Scientist: The target is GL18090 from Sophophora: MGRQMMCMLQLVEFLCLFLCSAEADRNIRFIAGESRFNREYFDNFSFSIRNDQIFLEMNLRRPLPKGWRARLDFQLRVGNSKSFQSLFSTSVDVCHIVNAAKVNLFKKWYKNMLKYGNFLRQCPLKTGHYYLRGWQFGEGLVPPFITSGSYRLQTYNFYGKYKGKDEDFIMSCTADAIIHQPSSDLASNG

The starting minibinder is: HRPLTEDEFFDEIRRIVAEGKAAGEDDDVTLMKVFAQIRKFARDNGQSNPDATKLKPRVIFFILES

Computed backbone of the complex, before any changes:
């Protein structure tokens, strides 16, 4: 039975950020970036990260029925670069991804998220208050190796066709992970 | 000894996930095997930093959408 919808996109978003952040001997900092929301759908929407804990609050004034899509853009800025460059972009049906997470190898992370609030317990979303409070994302995962740099994940949620005339914006979020590798000492001998 | 093709690589990812599920393997162990295979494929194809590859998000969504 499907219990959660919207959180799979957020879960996948934070899964990628977590995989970037697991290296214990690096200076890693998560930053919630700008979020935007359509006031036709939300009375308020806030997203923040404090001490590697996720805080999400929203009041949904209208349902988010099926047909909700999300575009995800994974970006990297390395060293001297002035701008983020897209590594990978994809578009997904939110309800499909949520339903898949209940039965695939990401279900442990999905179940972990459910301990911290009511966000993503169902697809589609009914009108109501949704939250995550103090979610320690990625607890217990094996740390990956990662290149130093700034990583950015942007989500853009909508109905209709992306950049089409019938597009109906829902909300967007940006989250960054900033990772310092102390390899700059190697460059100073010159 | 030869590197896998991209099709063979995704077939191997599918096999790792299916075998872990059939065996009742802890999902974290299965994920570890998946990421190890990503690193091996990147290394075998001459990438100097296998962890900087864009294969990680591709494989995650391959699994989510299958």
């Amino acid at each position: 039975m499907g219990r959660q919808m919207m959180c799979m996109l957020q879960l996948v978003e934070f899964l990628c950020l977590f995989l970037c952040s697991a290296e214990a001997d690096r200076n890693i900092r998560f930053i919630a970036g700008e979020s935007r929301f359509n006031r036709e759908y939300f009375d308020n929407f806030s997203f923040s990260i404090r001490n590697d804990q996720i805080f999400l609050e929203m009041n949904l004034r209208r349902p988010l029925p099926k047909g909700w899509r999300a575009r995800l853009d994974f970006q990297l800025r390395v060293g001297n670069s002035k701008s983020f460059q897209s590594l990978f972009s994809t578009s997904v049906d939110v309800c499909h991804i949520v339903n898949a997470a209940k039965v695939n190898l990401f279900k442990k992370w999905y179940k972990n998220m459910l301990k911290y609030g009511n966000f993503l317990r169902q697809c589609p979303l009914k009108t109501g208050h949704y939250y995550l409070r103090g979610w320690q994302f990625g607890e217990g995962l094996v740390p990956p190796f990662i290149t130093s740099g700034s990583y950015r994940l942007q989500t853009y949620n909508f109905y209709g066709k992306y950049k089409g005339k019938d597009e109906d914006f829902i909300m967007s979020c940006t989250a960054d992970a900033i990772i310092h590798q102390p390899s700059s000492d190697l460059a100073s001998n010159g | 000894h030869r590197p896998l093709t991209e099709d063979e690589f995704f077939d191997e990812i599918r096999r790792i996930v299916a075998e872990g599920k059939a065996a009742g393997e802890d999902d974290d162990v299965t994920l570890m095997k998946v990421f190890a295979q990503i690193r091996k494929f990147a290394r075998d194809n001459g990438q100097s930093n296998p962890d900087a590859t864009k294969l990680k998000p591709r494989v995650i969504f391959f699994i989510l959408e299958s």

Every structure and binding outcome here is predicted from a modelled interface, not measured.

How does the first trial, I60L in the binder's third helix, fare?

Colleague: It comes out behind in the prediction. Ile60 rests against the target's Phe106, but the leucine variant cannot be placed reliably, so the contacts offer no explanation. The starting design remains the incumbent.

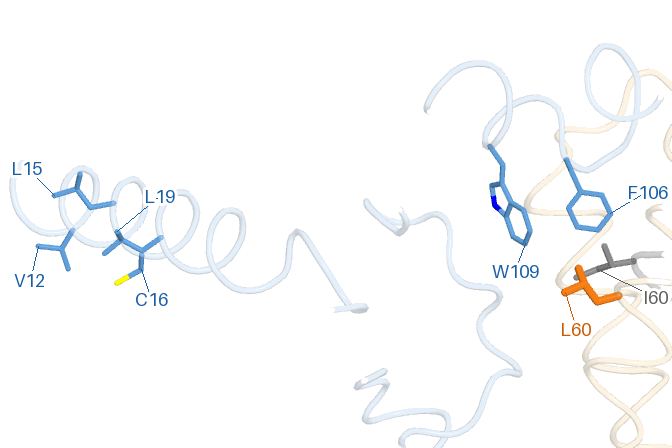
I60L, with the old side chain in gray, the new one in orange, and target residues including Phe106 and Trp109 in blue. Each close-up shows one of several predicted models, with close polar atoms joined by dashes; the text follows the consensus of the predictions, so the two can differ.

Scientist: What about K56F, in the same helix?

Colleague: Predicted binding is far stronger, and this becomes the incumbent. Lys56 hydrogen-bonds to the backbone of target Phe145, whereas Phe56 nestles against target Pro143, Phe145 and Ile146. The binder shifts, bringing its Ile38 and Ala52 onto Phe145 and its Thr53 onto Ile146. An aromatic ring probably suits this nonpolar loop better than a charged side chain does.

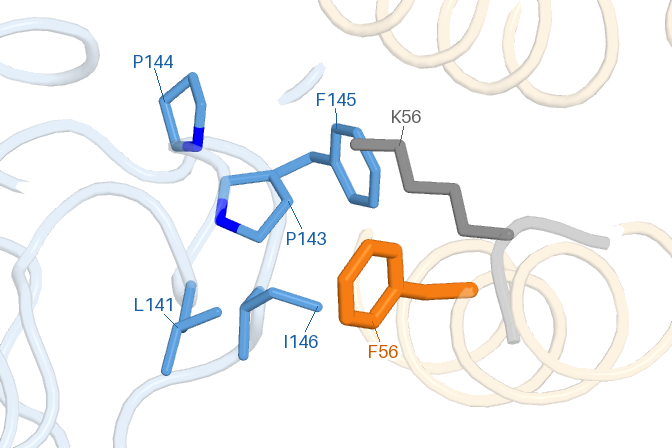
K56F beside target Pro143, Phe145 and Ile146.

Scientist: And F35Y with R43M, both in helix 2?

Colleague: Predicted binding is about the same, so neither is kept. Tyr35 meets target Pro143 just as phenylalanine does. Arg43's hydrogen bond to the backbone of target Leu186 gives way to methionine packing against that residue.

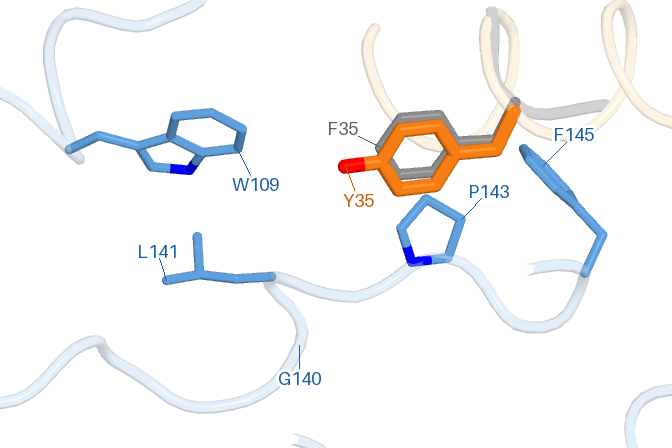
F35Y with target Leu141, Pro143 and Phe145.

Scientist: What does E65D do, near the end of helix 3?

Colleague: It ties with the incumbent in the prediction and is set aside. Glu65 only grazes target Thr90, Ser91, Val92, His96 and Ile97. The shorter aspartate still brushes His96 and Ile97, so there seems little to lose.

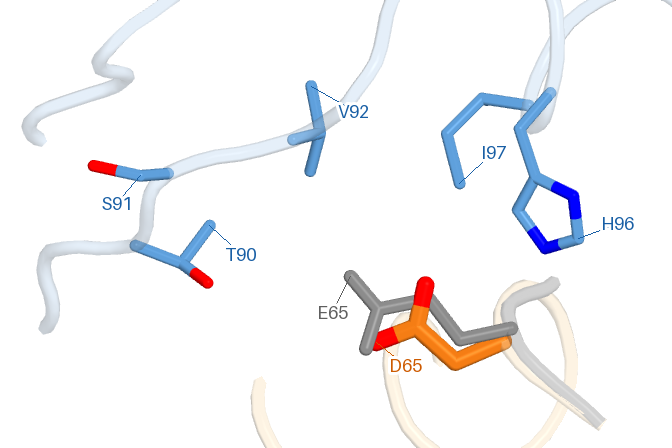
E65D near target Thr90, His96 and Ile97.

Scientist: How about N49L, early in helix 3?

Colleague: Predicted binding hardly moves, and Asn49 stays. It hydrogen-bonds with target Thr147, Ser184 and Leu186. Leucine instead lies against target Phe145 and Leu186, while the binder's Phe35 also reaches Phe145. Nonpolar contact may offset the lost bonds.

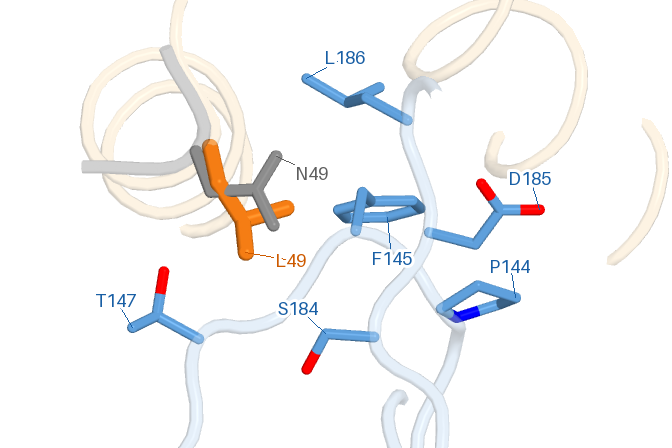
N49L among target Phe145, Thr147 and Leu186.

Scientist: What happens with L31F in helix 2?

Colleague: It is a comparable predicted binder, so the incumbent stands. Leu31 touches target Leu105 and Phe106. Phenylalanine keeps both and reaches target Trp109, without evident benefit.

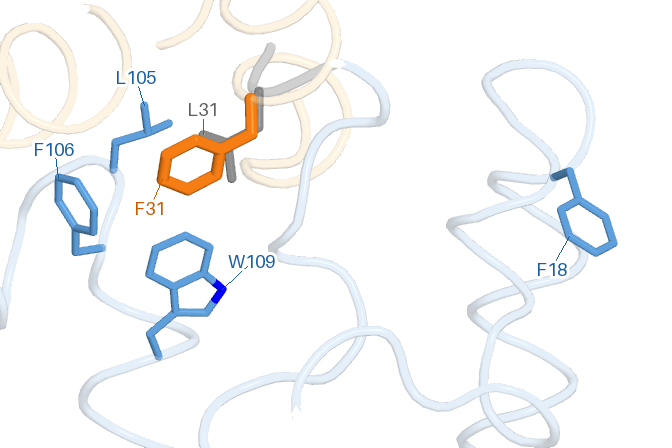
L31F with target Leu105, Phe106 and Trp109.

Scientist: And M32K, next door?

Colleague: The prediction is essentially unchanged, and Met32 stays. Neither side chain holds a lasting contact with the target, which may be why the added charge is tolerated.

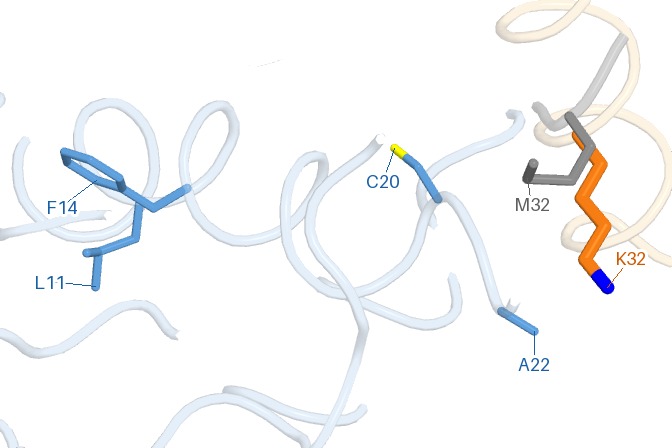
M32K with target Leu11 and Phe14.

Scientist: What about F61I in helix 3?

Colleague: It comes out level in the prediction and is not adopted. Phe61 spans Phe74, Phe88, Thr90 and Val92 on the target's strands, while the smaller isoleucine keeps only Phe88 and Thr90. Adjustments elsewhere, such as binder Pro57 meeting Phe74, may compensate.

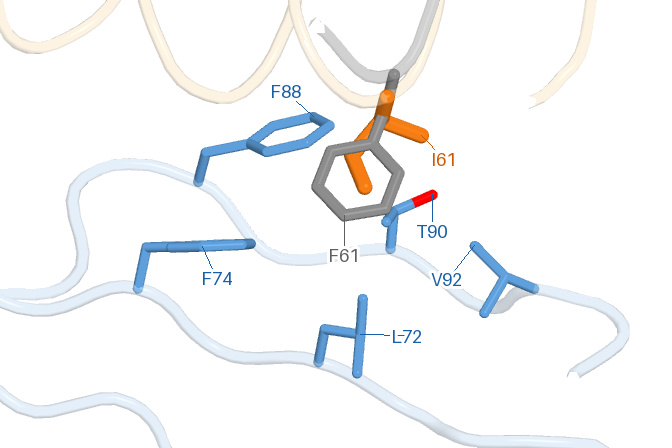
F61I against target Phe74, Phe88, Thr90 and Val92.

Scientist: How does K54Y, also in helix 3, compare?

Colleague: Predicted binding is similar, so Lys54 remains. Either residue leans on target Leu87. New contacts elsewhere, including binder Leu64 with target Ala101, bring no clear advantage.

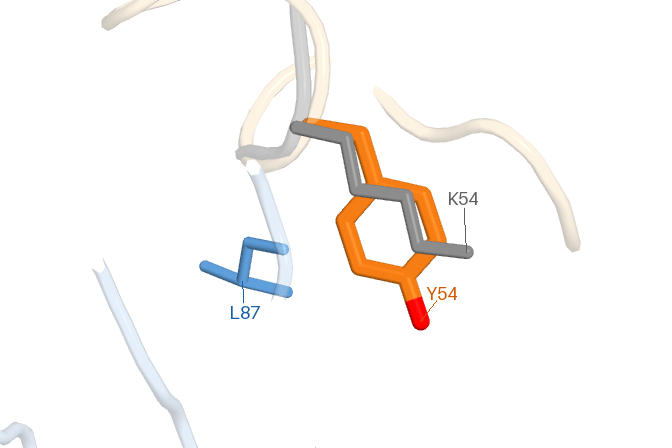
K54Y beside target Leu87.

Scientist: Suppose T30L in helix 2 comes with T53I in helix 3?

Colleague: That design is predicted to bind far more weakly and is dropped. Position 30 touches target Leu105 either way. Thr53 sits against target Ile146 and Tyr151 and hydrogen-bonds to target Thr147. Isoleucine, lacking a hydroxyl, keeps Ile146 and meets target Leu87 but loses the rest. Those losses are a plausible cause, though neither change is tested alone.

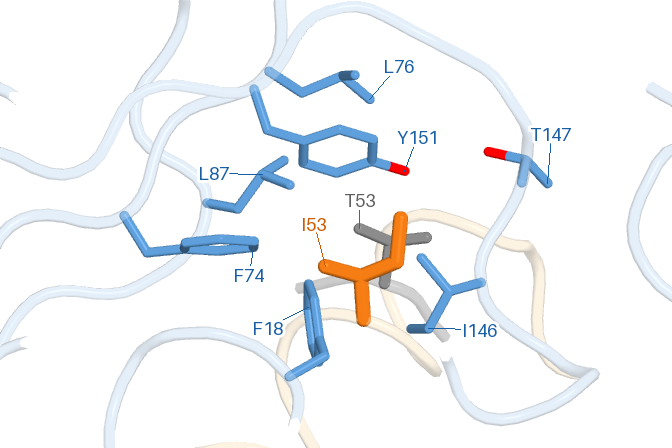
T53I with target Leu87, Ile146, Thr147 and Tyr151.

Scientist: What does V29K do in helix 2?

Colleague: It makes no real difference to predicted binding, and Val29 stays. Neither valine nor lysine engages the target consistently.

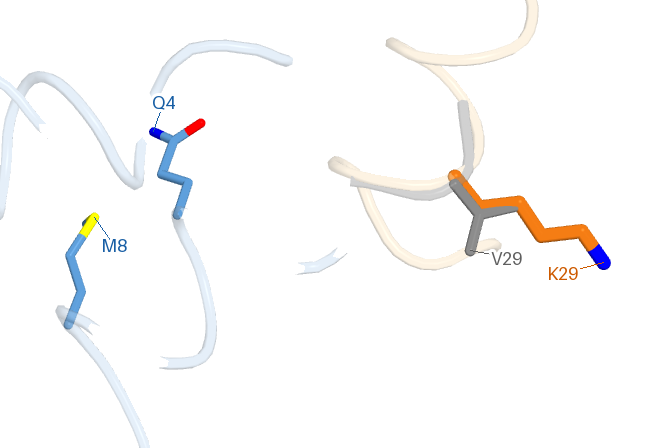
V29K with target Gln4 and Met8.

Scientist: And F56K together with E65H, in helix 3?

Colleague: This is a much poorer predicted binder, so the incumbent holds. No reliable placement emerges, leaving the new contacts unknown. Since K56F alone helps so much and Glu65 only skims the target, I suspect the removal of the ring from the target's Phe145 loop, but His65 may contribute.

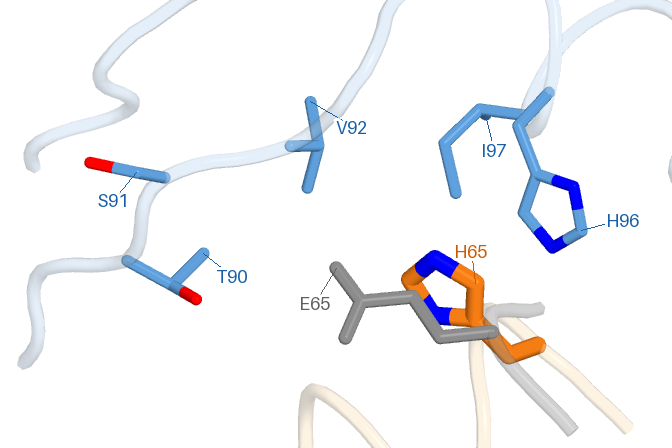
E65H near target Val92, His96 and Ile97.

Scientist: What about D26E, in the loop before helix 2?

Colleague: The prediction is about even, and Asp26 is retained. Its salt bridge with target Lys108 fades to a glancing contact with the longer glutamate, suggesting that this particular bridge is dispensable.

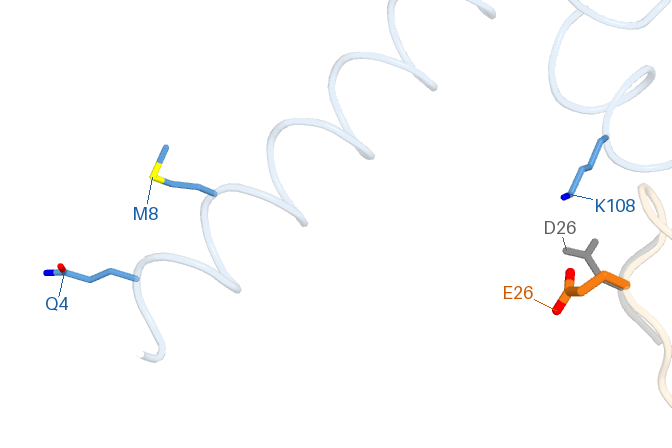
D26E with target Lys108.

Scientist: How does L31W fare, back in helix 2?

Colleague: It is predicted to bind more tightly and becomes the incumbent. Tryptophan preserves leucine's contacts with target Leu105 and Phe106 and adds a hydrogen bond to the Leu105 backbone. Its ring NH can donate such a bond, unlike the leucine or phenylalanine side chains, which may explain the difference. The binder also shifts: its Phe35 gains target Leu141 and Val142, and its Pro50 meets target Thr147, though its Thr53 loses a hydrogen bond there.

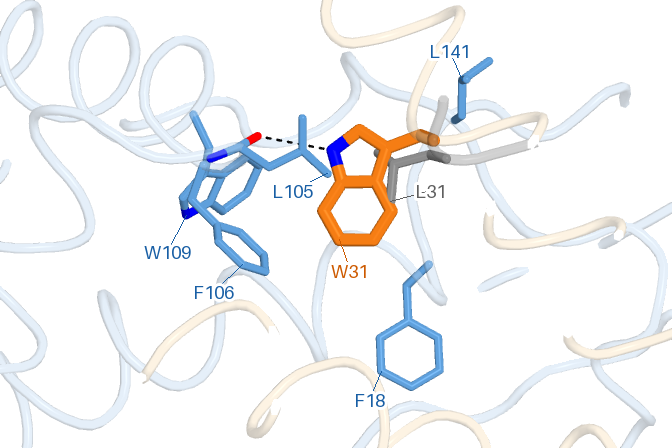
L31W beside target Leu105, Phe106 and Trp109.

Scientist: And P50I, early in helix 3?

Colleague: It is neither ahead nor behind in the prediction, so Pro50 stays. Proline rests on target Thr147, while isoleucine merely brushes that residue and target Leu76. Binder Thr53 regains its bond to Thr147 as other contacts come and go, perhaps balancing out.

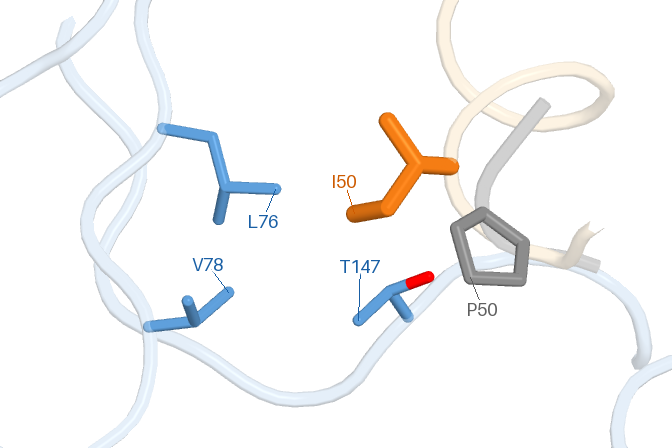
P50I near target Leu76 and Thr147.

Scientist: What about P57L with I60L, both in helix 3?

Colleague: The pair comes out ahead in the prediction, and both are kept. Position 57 still contacts target Phe74 and Phe88, and position 60 still contacts target Phe106. Elsewhere, binder Arg43 gains packing with target Leu186 and Asn49's backbone bonds to target Thr147, while some other contacts lapse. Replacing proline may steady the helix, but the contacts don't settle the cause. I60L alone is unfavorable in the starting design, so its effect may depend on context or be outweighed here.

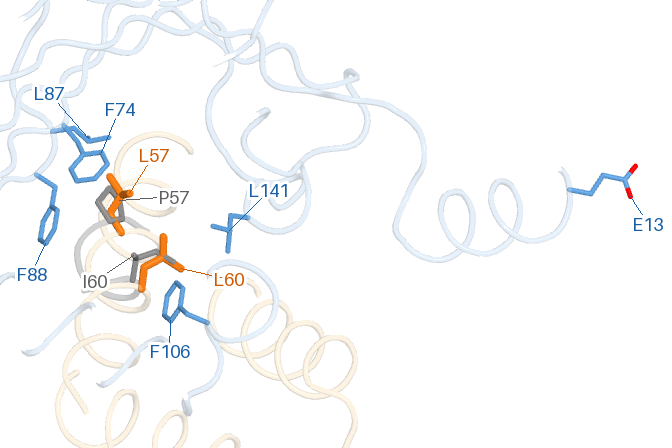
P57L and I60L with target Phe74, Phe88 and Phe106.

Scientist: Which design is best overall?

Colleague: The one carrying L31W, K56F, P57L and I60L, which has a confidently modelled interface and far stronger predicted binding than the start: HRPLTEDEFFDEIRRIVAEGKAAGEDDDVTWMKVFAQIRKFARDNGQSNPDATKLFLRVLFFILES

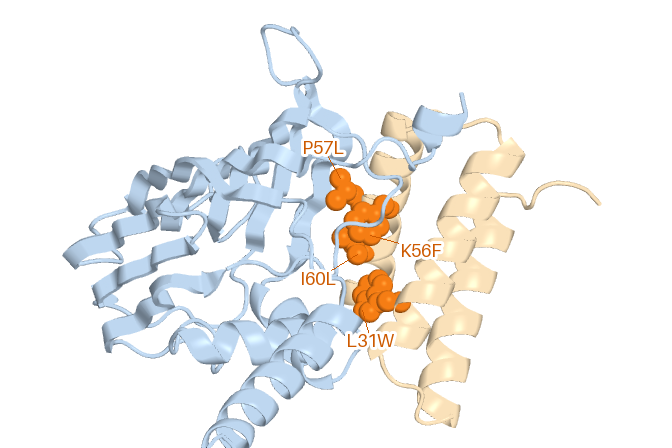
The final complex, with the target in pale blue, the binder in pale orange, and side chains that differ from the start as orange spheres.

Scientist: So what does this target want from a binder?

Colleague: The predictions favor nonpolar packing supported by well-placed hydrogen bonds. The clearest preferences are phenylalanine at binder position 56, against the target's Pro143, Phe145 and Ile146, and tryptophan at 31, which offers both bulk and a hydrogen-bond donor at target Leu105. Leucines at 57 and 60 are favored as a pair, facing target Phe74, Phe88 and Phe106. At 61, either phenylalanine or isoleucine serves against the target's strands, and the binder's Asp26, Asp27 and Asp28 complement target Lys107 and Lys108.

The predictions argue against lysine at 56, I60L alone in the starting design, and making Thr30 and Thr53 nonpolar together. They show little gain from changing positions without steady contact, such as 29 and 32.